Designing a nanobody against a methionine-rich patch

Methionine is an awkward thing to grip. Its side chain is oily and flexible and offers little in the way of hydrogen bonding, so a binder has to match it largely by shape and find polar partners nearby. That is the problem at this site on a DUF1428 domain-containing protein from an unclassified Massilia, where methionines mingle with aromatic and charged residues across helices and loops.

The target sequence, which may be one domain of the protein: MSRRCAAIWREFGAQEFRECVADDVKPGKLTSFPQSVDLRDGELVVFSWIVYPSRARRDEVNAKVMDDPRMAEFMKPENIPFDGKRMMIGGFEMVVDA

The starting nanobody: QVQLQESGGGLVQPGGSLRLSCAASGSDFSKHVLGWYRQPPGKQREWVATILTRGGTLYADSVKGRFAISRDNAKNTVYLQMNDLKPEDTAVYYCNANYLFQHSWGQGTQVTVSS

The two are predicted to dock like this:
């Protein structure tokens, strides 16, 4: 499923689509990735990001994705392997591109 | 993140009709894919209908031709018109809003179809 979603995002104009499972992620004193998503026993943190050419292109690509019936099927809660209620989502501006 | 509240459930005879409403507040409603799910007694929650951001609709086979989903972005509301109701339509009906795999759910409204 994730590869199919990545292909659709790229079809509409995303530059990169990455999805990673935790490899070396630990609880912290003040904050940590596990704390931020209320991680439960037996679960792993997943970190994903999508790169777009600009903010305007992000909004256009995401609107096309949200209007696509293929994506509507993939986004159903029973078809995703994680708890959509505990998912965090946000936009960031790349200030360093090395 | 949207906050959702369903209404319009109740008791109805077979062959009858009900219209469910789901009011949303919080985030930008028009960007969300909206849907209705139901949980029959003793069974898992199942998908009923979806309406896309531009108004395209999708239905489970069991409700095609009987149920109609619609949205009113000006009122931040999604509707489910249920016609020709059958006993197997008895369930708690849940409104769902989705943006980029993030899901919000209402508390549910009971629909009972019984003689």
């Amino acid at each position: 499923m994730s590869r199919r979603c990545a292909a659709i995002w790229r079809e509409f104009g995303a530059q990169e689509f990455r999805e990673c499972v935790a490899d070396d992620v630990k609880p912290g004193k003040l904050t940590s990735f596990p704390q931020s998503v209320d991680l439960r026993d037996g679960e792993l943190v997943v970190f994903s990001w999508i790169v777009y050419p600009s903010r305007a292109r992000r909004d256009e690509v995401n609107a096309k994705v949200m209007d696509d019936p293929r994506m509507a099927e993939f986004m159903k809660p029973e078809n995703i392997p994680f708890d959509g209620k505990r998912m965090m989502i946000g936009g960031f501006e790349m200030v360093v591109d090395a | 993140q949207v906050q959702l509240q369903e209404s319009g459930g109740g008791l109805v005879q077979p062959g009858g009709s009900l219209r469910l409403s789901c009011a949303a507040s919080g985030s930008d409603f028009s960007k969300h894919v909206l849907g209705w799910y139901r949980q029959p007694p003793g069974k898992q929650r199942e998908w009923v209908a979806t309406i896309l951001t531009r108004g395209g609709t999708l239905y489970a086979d069991s409700v095609k031709g009987r149920f109609a989903i619609s949205r009113d972005n000006a009122k931040n509301t999604v509707y489910l018109q249920m016609n020709d109701l059958k006993p197997e339509d008895t369930a708690v009906y849940y409104c769902n809003a989705n943006y980029l795999f993030q899901h919000s759910w209402g508390q549910g409204t009971q629909v009972t179809v019984s003689s």

Every structure here is modeled, and every effect on binding is a prediction rather than a measurement. Residues are numbered sequentially along each chain, not by an antibody scheme.

At the start, the nanobody's CDR3 lays Leu100 against the target's Trp9, Asn62, Met66 and Ile89, and sets Phe101 among the target's Trp9, Met71, Met75, Ile80, Phe82 and Met87. CDR2 sits by the target's Met66, Asp67 and Pro69. Changes are always to the nanobody, and each mutant is made from and compared with the running best, initially this design.

The first mutant has lysine in place of Leu52 and glycine in place of Phe101. Predicted affinity stays about level, so neither is kept. Glycine gives up nearly all the ring's contacts, but Lys52 hydrogen-bonds to the backbone of target Asp67, and the nanobody's Lys31 gains a salt bridge to target Asp59, albeit near the like-charged Arg58. These polar gains may offset the lost ring.

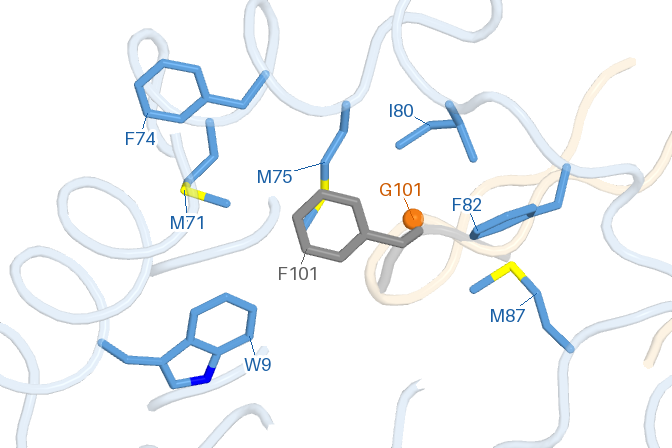
Glycine in place of Phe101 near target Trp9, Met75 and Phe82, with the old side chain gray, the new one orange and target residues blue. Throughout, dashed lines are the polar contacts of just the one model drawn; only those that persist from model to model count as bonds in the text.

Phenylalanine in place of Thr53, with tryptophan in place of Phe101, is predicted to diminish binding. Both reach further, Phe53 to target Ala63 and Asp67, and Trp101 to target Cys5. However, the nanobody's His103 loses its backbone hydrogen bond to target Gly84, so the added bulk may be shifting CDR3.

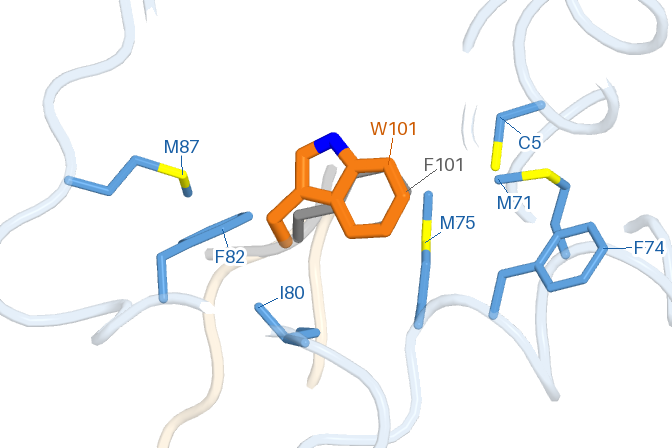
Tryptophan in place of Phe101, with target Cys5, Met75 and Phe82.

With tryptophan in place of Leu52 and leucine in place of Phe101, the nanobody is less likely to bind, by the model. Trp52 trades target Pro69 for Asp67 and Ala72. Leu101 touches only target Met71 and Phe74, leaving much of the hydrophobic pocket unattended, though either change could be responsible.

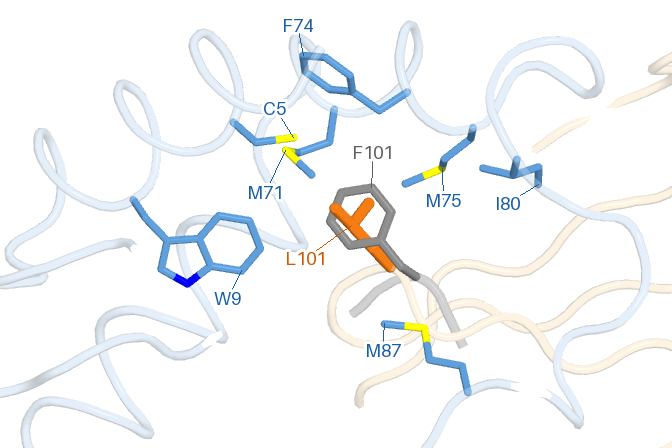
Leucine in place of Phe101, with target Met71, Phe74 and Met75.

Next come isoleucine in place of Val33, glutamine in place of Arg54 and phenylalanine in place of Tyr99. The predicted effect is neutral, and the starting design stays. Ile33 adds target Ala72, Gln54 keeps the backbone hydrogen bond to target Asp67, and Phe99 still rests on target Met66. In this combination, the arginine's charge and the tyrosine's hydroxyl both seem dispensable.

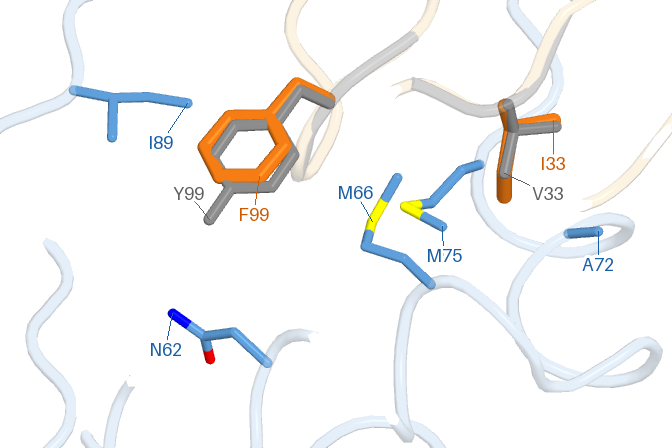
Phenylalanine in place of Tyr99 and isoleucine in place of Val33, with target Met66 and Ala72.

Isoleucine in place of Tyr99, on its own, decreases predicted affinity. It only grazes target Met66, and the nanobody's Gln102 and His103 lose hydrogen bonds to the backbone of target Met87 and Gly84. A ring at 99 may help position the rest of the loop.

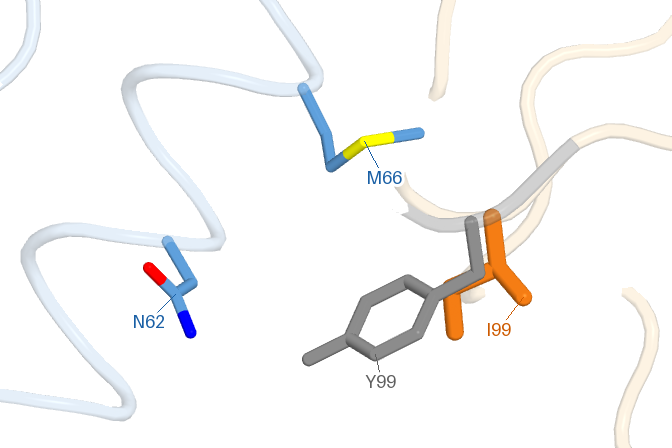
Isoleucine in place of Tyr99, with target Asn62 and Met66.

Another mutant combines leucine in place of Tyr99, methionine in place of Leu100 and serine in place of Phe101. The predicted effect is strongly negative. The model cannot place this nanobody reliably, so there are no new contacts to read. Reworking the whole hydrophobic tip of CDR3 plausibly removes too much of the fit.

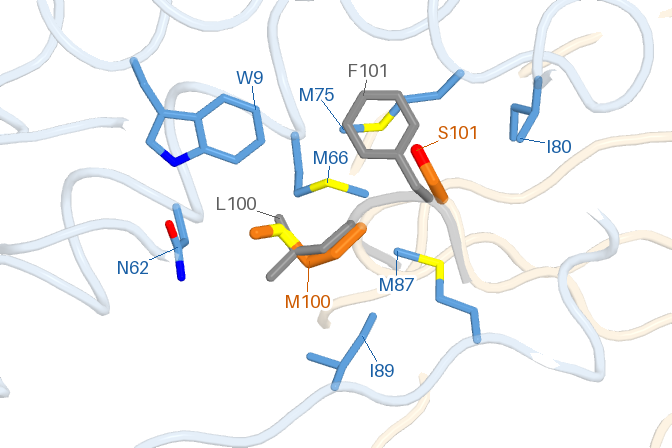
Serine in place of Phe101 and methionine in place of Leu100, with target Trp9, Met66 and Met75.

Glycine in place of Lys31, valine in place of Leu52 and arginine in place of His103 make binding far less likely, by the model. No dependable complex emerges. His103 had hydrogen-bonded to the backbone of target Met75 and Gly84, and a long, charged arginine may suit that spot poorly, but its share of the loss is unknown.

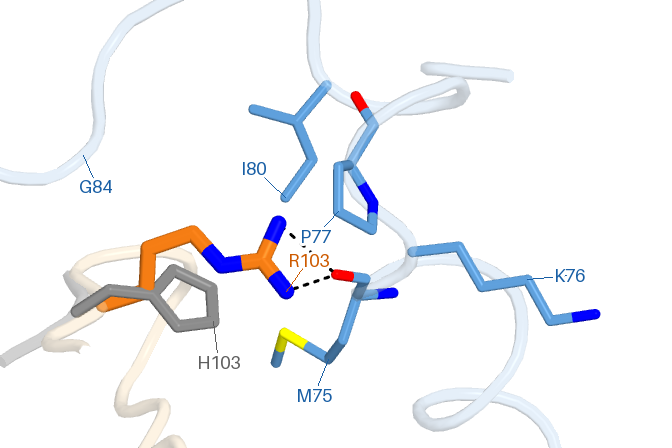
Arginine in place of His103, with target Met75, Pro77 and Gly84.

Predicted affinity decreases with phenylalanine in place of Lys31, leucine in place of Thr53 and isoleucine in place of Phe101. Phe31 finds target Asp59, a poor partner for an oily ring, and Leu53 moves from target Met66 to Ala63. Ile101 holds part of the pocket but lets go of target Trp9 and Met71, perhaps for lack of reach.

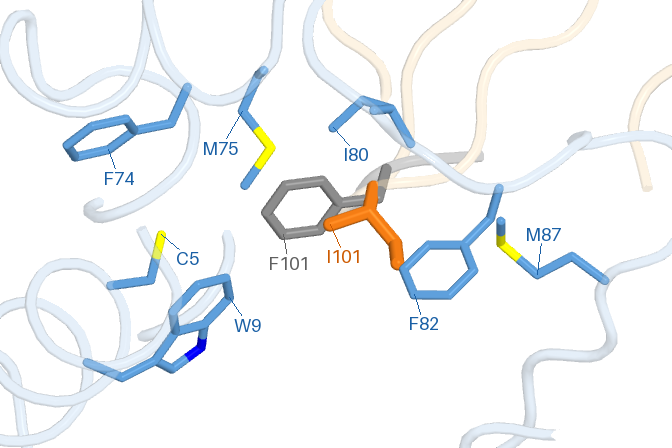
Isoleucine in place of Phe101, with target Trp9, Met75, Ile80 and Phe82.

Valine in place of Tyr99 is predicted to diminish binding. Valine still touches target Met66, yet the nanobody's Leu100 loses target Asn62 and His103 loses its bond to target Gly84. Isoleucine brought the same two losses, suggesting that a side chain branched close to the backbone distorts this loop.

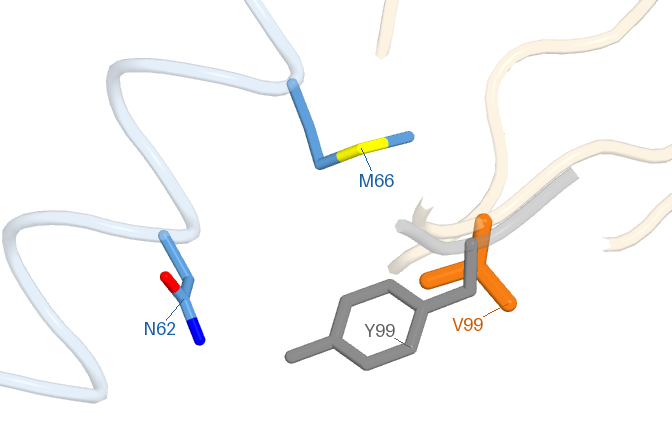
Valine in place of Tyr99, with target Asn62 and Met66.

For valine in place of Leu100, the predicted effect is sharply negative. Of leucine's target partners, valine keeps Trp9 and loses Asn62, Met66 and Ile89, while the neighboring Phe101 slips off target Met71. Valine is just one carbon smaller, but apparently too short to span this surface.

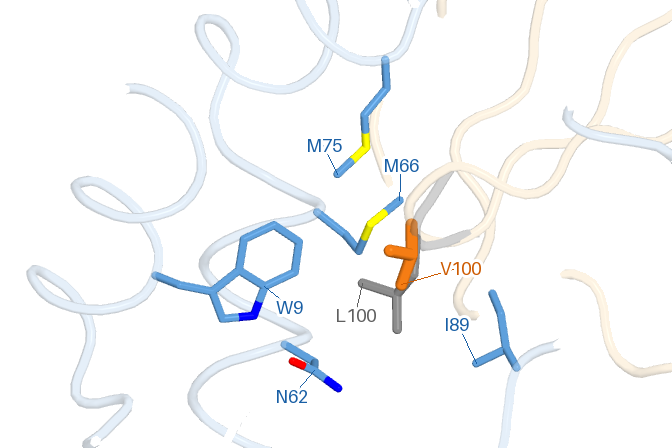
Valine in place of Leu100, with target Trp9, Asn62, Met66 and Ile89.

Tyrosine in place of Lys31 and tyrosine in place of Gln102 greatly decrease predicted affinity. The model settles on no trustworthy arrangement. Lys31 had made little contact, whereas Gln102 had hydrogen-bonded to the backbone of target Met87, making it the likelier, though unproven, source of the loss.

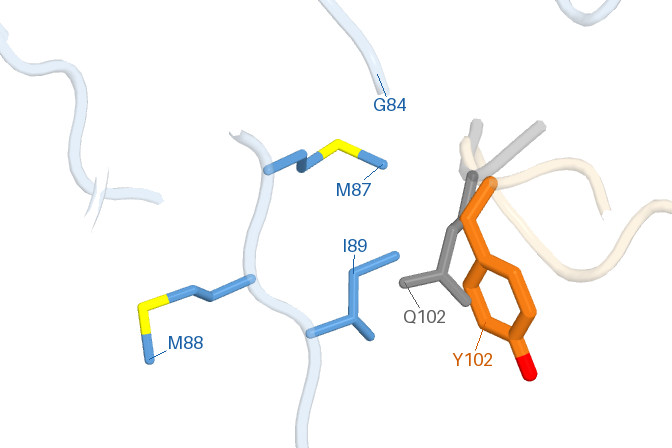
Tyrosine in place of Gln102, with target Met87, Met88 and Ile89.

Tyrosine in place of His103 is predicted to boost binding, and it becomes the running best. The larger ring lies along target Pro77, Ile80, Gly84 and Lys85, and the backbone bond to Gly84 survives. Histidine's hydrogen bond to the backbone of target Met75 passes to the nanobody's Asn98, while Phe101 gains target Phe74. Tyrosine seems to cover this target loop better without sacrificing a polar anchor.

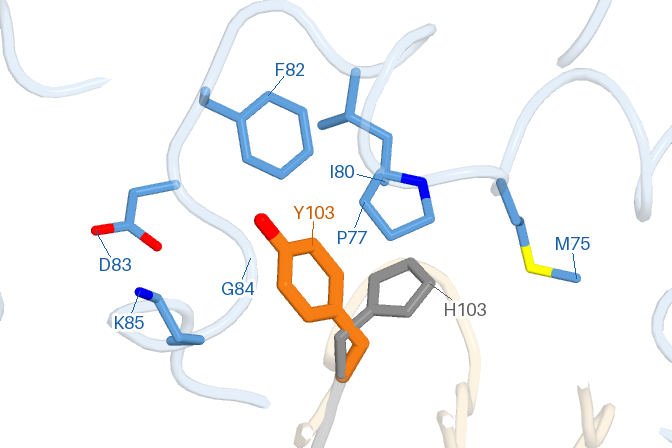
Tyrosine in place of His103, with target Pro77, Ile80, Gly84 and Lys85.

On that background, phenylalanine in place of Leu52 and leucine in place of Phe101 have a negative predicted effect. Phe52 adds target Asp67 and Ala72, but Leu101 gives up target Cys5, Trp9, Met71 and Met87. More contact at the rim does not appear to make up for a less filled pocket here.

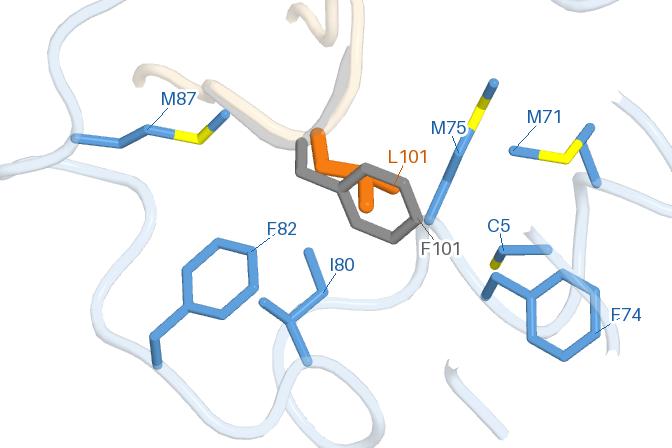
Leucine in place of Phe101, with target Cys5, Met71, Phe74 and Met87.

A mutant with glycine in place of Leu52, lysine in place of Thr53 and phenylalanine in place of Tyr103 is much less likely to bind, by the model. Its position on the target is too uncertain to interpret. The CDR2 changes replace residues that touched target Pro69 and Met66, so this says little about the hydroxyl at 103.

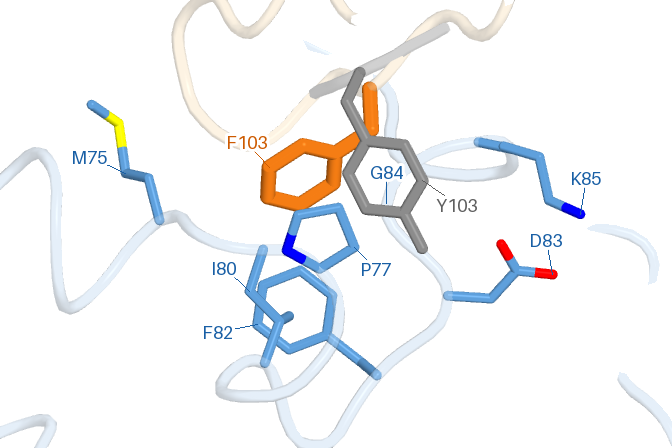
Phenylalanine in place of Tyr103, laid onto the earlier design's pose, with target Pro77, Ile80 and Gly84.

With leucine in place of Val33, lysine in place of Arg54 and tyrosine in place of Asn96, predicted affinity increases, and all three are carried forward. Asn96 had only brushed target Pro77, whereas tyrosine leans on it and hydrogen-bonds to the backbone of target Met75. Leu33 trades target Met66 for Ala72, and Lys54 keeps arginine's contacts with target Asp67. Tyr96 offers the most visible explanation, but is not tested alone.

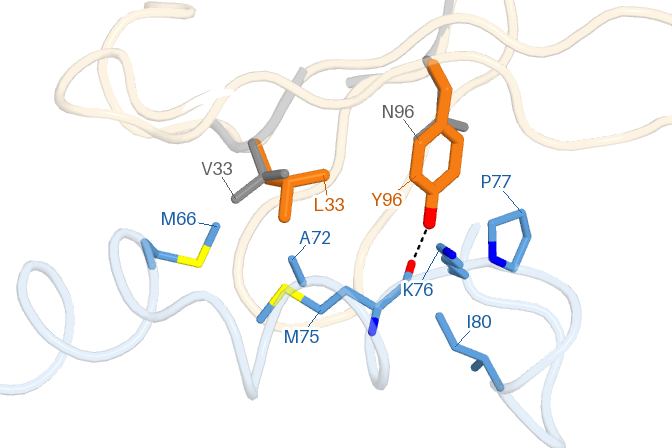
Leucine in place of Val33 and tyrosine in place of Asn96, with target Ala72, Met75 and Pro77.

Tryptophan in place of Tyr96, together with phenylalanine in place of Leu100, is predicted to diminish binding. Trp96 spreads over target Met75, Lys76 and Pro77 but loses the hydrogen bond. Phe100 adds target Val65 and Ile89, while the nanobody's Tyr99 comes off target Met66. The larger rings may gain surface at the expense of precise fit.

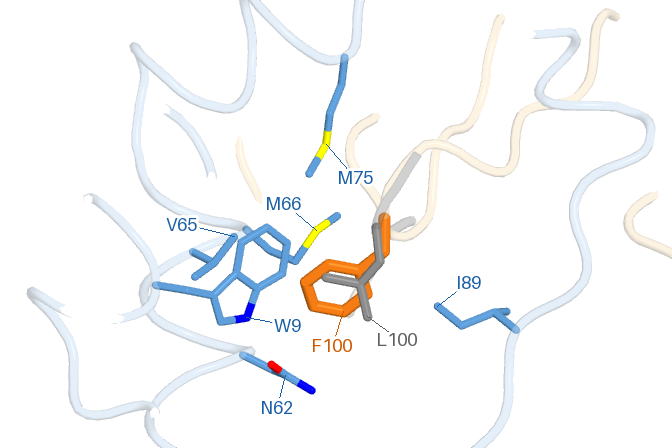
Phenylalanine in place of Leu100, with target Trp9, Val65, Met66 and Ile89.

Lysine in place of Tyr96 and aspartate in place of Leu100 bring a steep decrease in predicted affinity. The model finds no convincing way to seat the nanobody. Both changes put a charge where the old side chain met nonpolar surface, and burying aspartate against target Trp9 and Met66 would probably be especially costly.

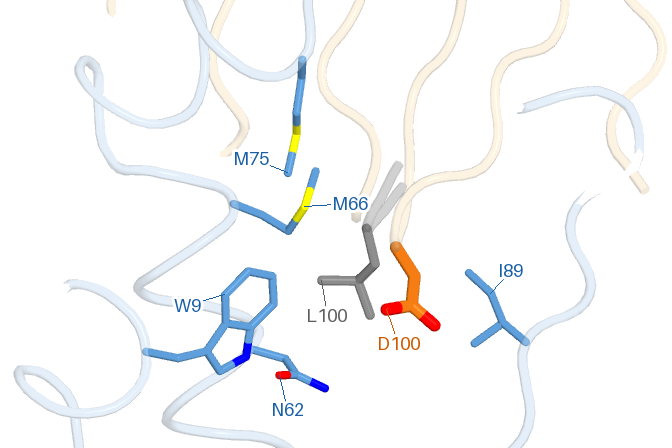
Aspartate in place of Leu100, laid onto the earlier design's pose, with target Trp9, Asn62 and Met66.

For threonine in place of Leu52 and serine in place of Thr53, the predicted effect is positive, and the pair joins the running best. Leucine could only lie against target Asp67 and Pro69, but threonine hydrogen-bonds to Asp67. Ser53 keeps the contact with target Met66 and adds hydrogen bonds to its backbone. Small hydroxyl-bearing residues seem to let CDR2 meet the polar groups of this helix.

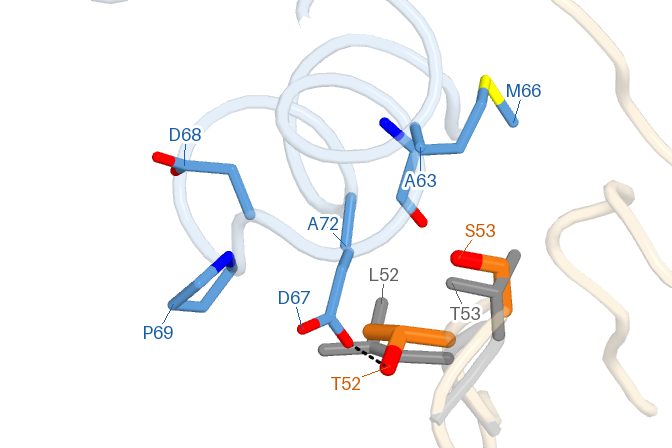
Threonine in place of Leu52 and serine in place of Thr53, with target Met66, Asp67 and Pro69.

Glutamate in place of Gly55 and tryptophan in place of Tyr103 leave the nanobody less likely to bind, by the model. Glu55 finds no lasting partner and puts a negative charge near target Asp67. Trp103 adds target Pro77 and Asp83 but keeps only the backbone-to-backbone bond to Gly84, and the nanobody's Phe101 loses target Phe74. Repulsion, crowding or both could be at work.

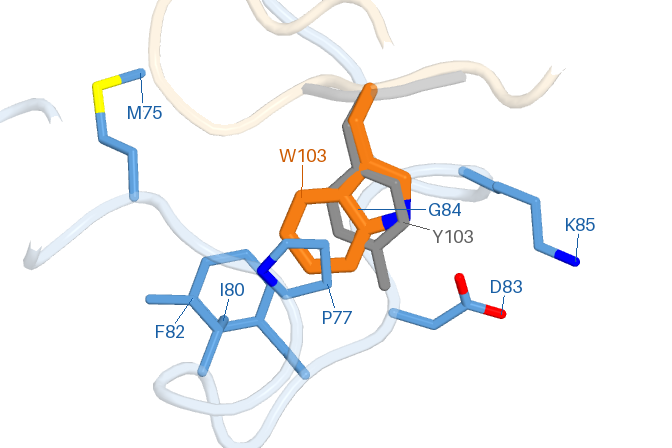
Tryptophan in place of Tyr103, with target Pro77, Asp83 and Gly84.

The best design overall therefore carries Leu33, Thr52, Ser53, Lys54, Tyr96 and Tyr103. It has a confidently modeled interface and is far more likely to bind than the start, by the model.

Its sequence: QVQLQESGGGLVQPGGSLRLSCAASGSDFSKHLLGWYRQPPGKQREWVATITSKGGTLYADSVKGRFAISRDNAKNTVYLQMNDLKPEDTAVYYCYANYLFQYSWGQGTQVTVSS

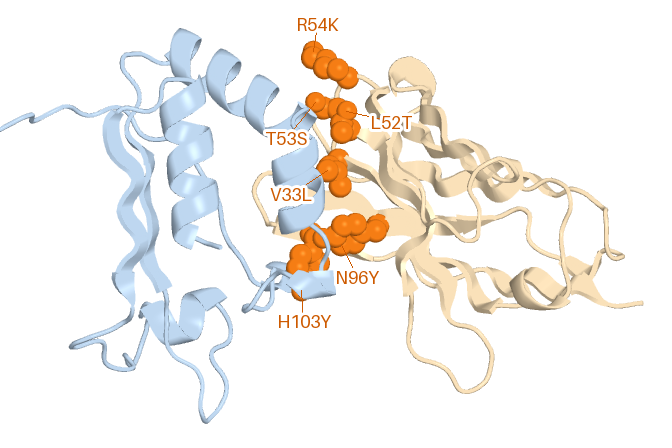
The whole final complex, with the target pale blue, the nanobody pale orange and side chains that differ from the start as orange spheres.

For this target, the predictions favor a hydrophobic CDR3 tip surrounded by hydrogen bonds, mostly to the target's backbone. On the nanobody, that means an aromatic ring at 99 against target Met66, leucine at 100 spanning target Trp9, Asn62 and Met66, and phenylalanine at 101 in the pocket around target Met75 and Phe82. No mutant that replaces Phe101 comes out ahead, although one with glycine holds level alongside Lys52. Around this core, the predictions favor tyrosine at 103 along target Ile80, Gly84 and Lys85, tyrosine at 96 and asparagine at 98 for the backbone of target Met75, and glutamine at 102 for that of target Met87. In CDR2 they favor small hydroxyl side chains at 52 and 53, facing target Met66 and Asp67.

The clearest things to avoid are isoleucine or valine at nanobody position 99 and valine at 100. Evidence from combined changes also argues against charges at 96 and 100, bulky residues at 52 and 53, and tryptophan at 96, 101 or 103. In these predictions, touching more of the target is not enough, and the gains come where a side chain fits while the hydrogen bonds around it are preserved or extended.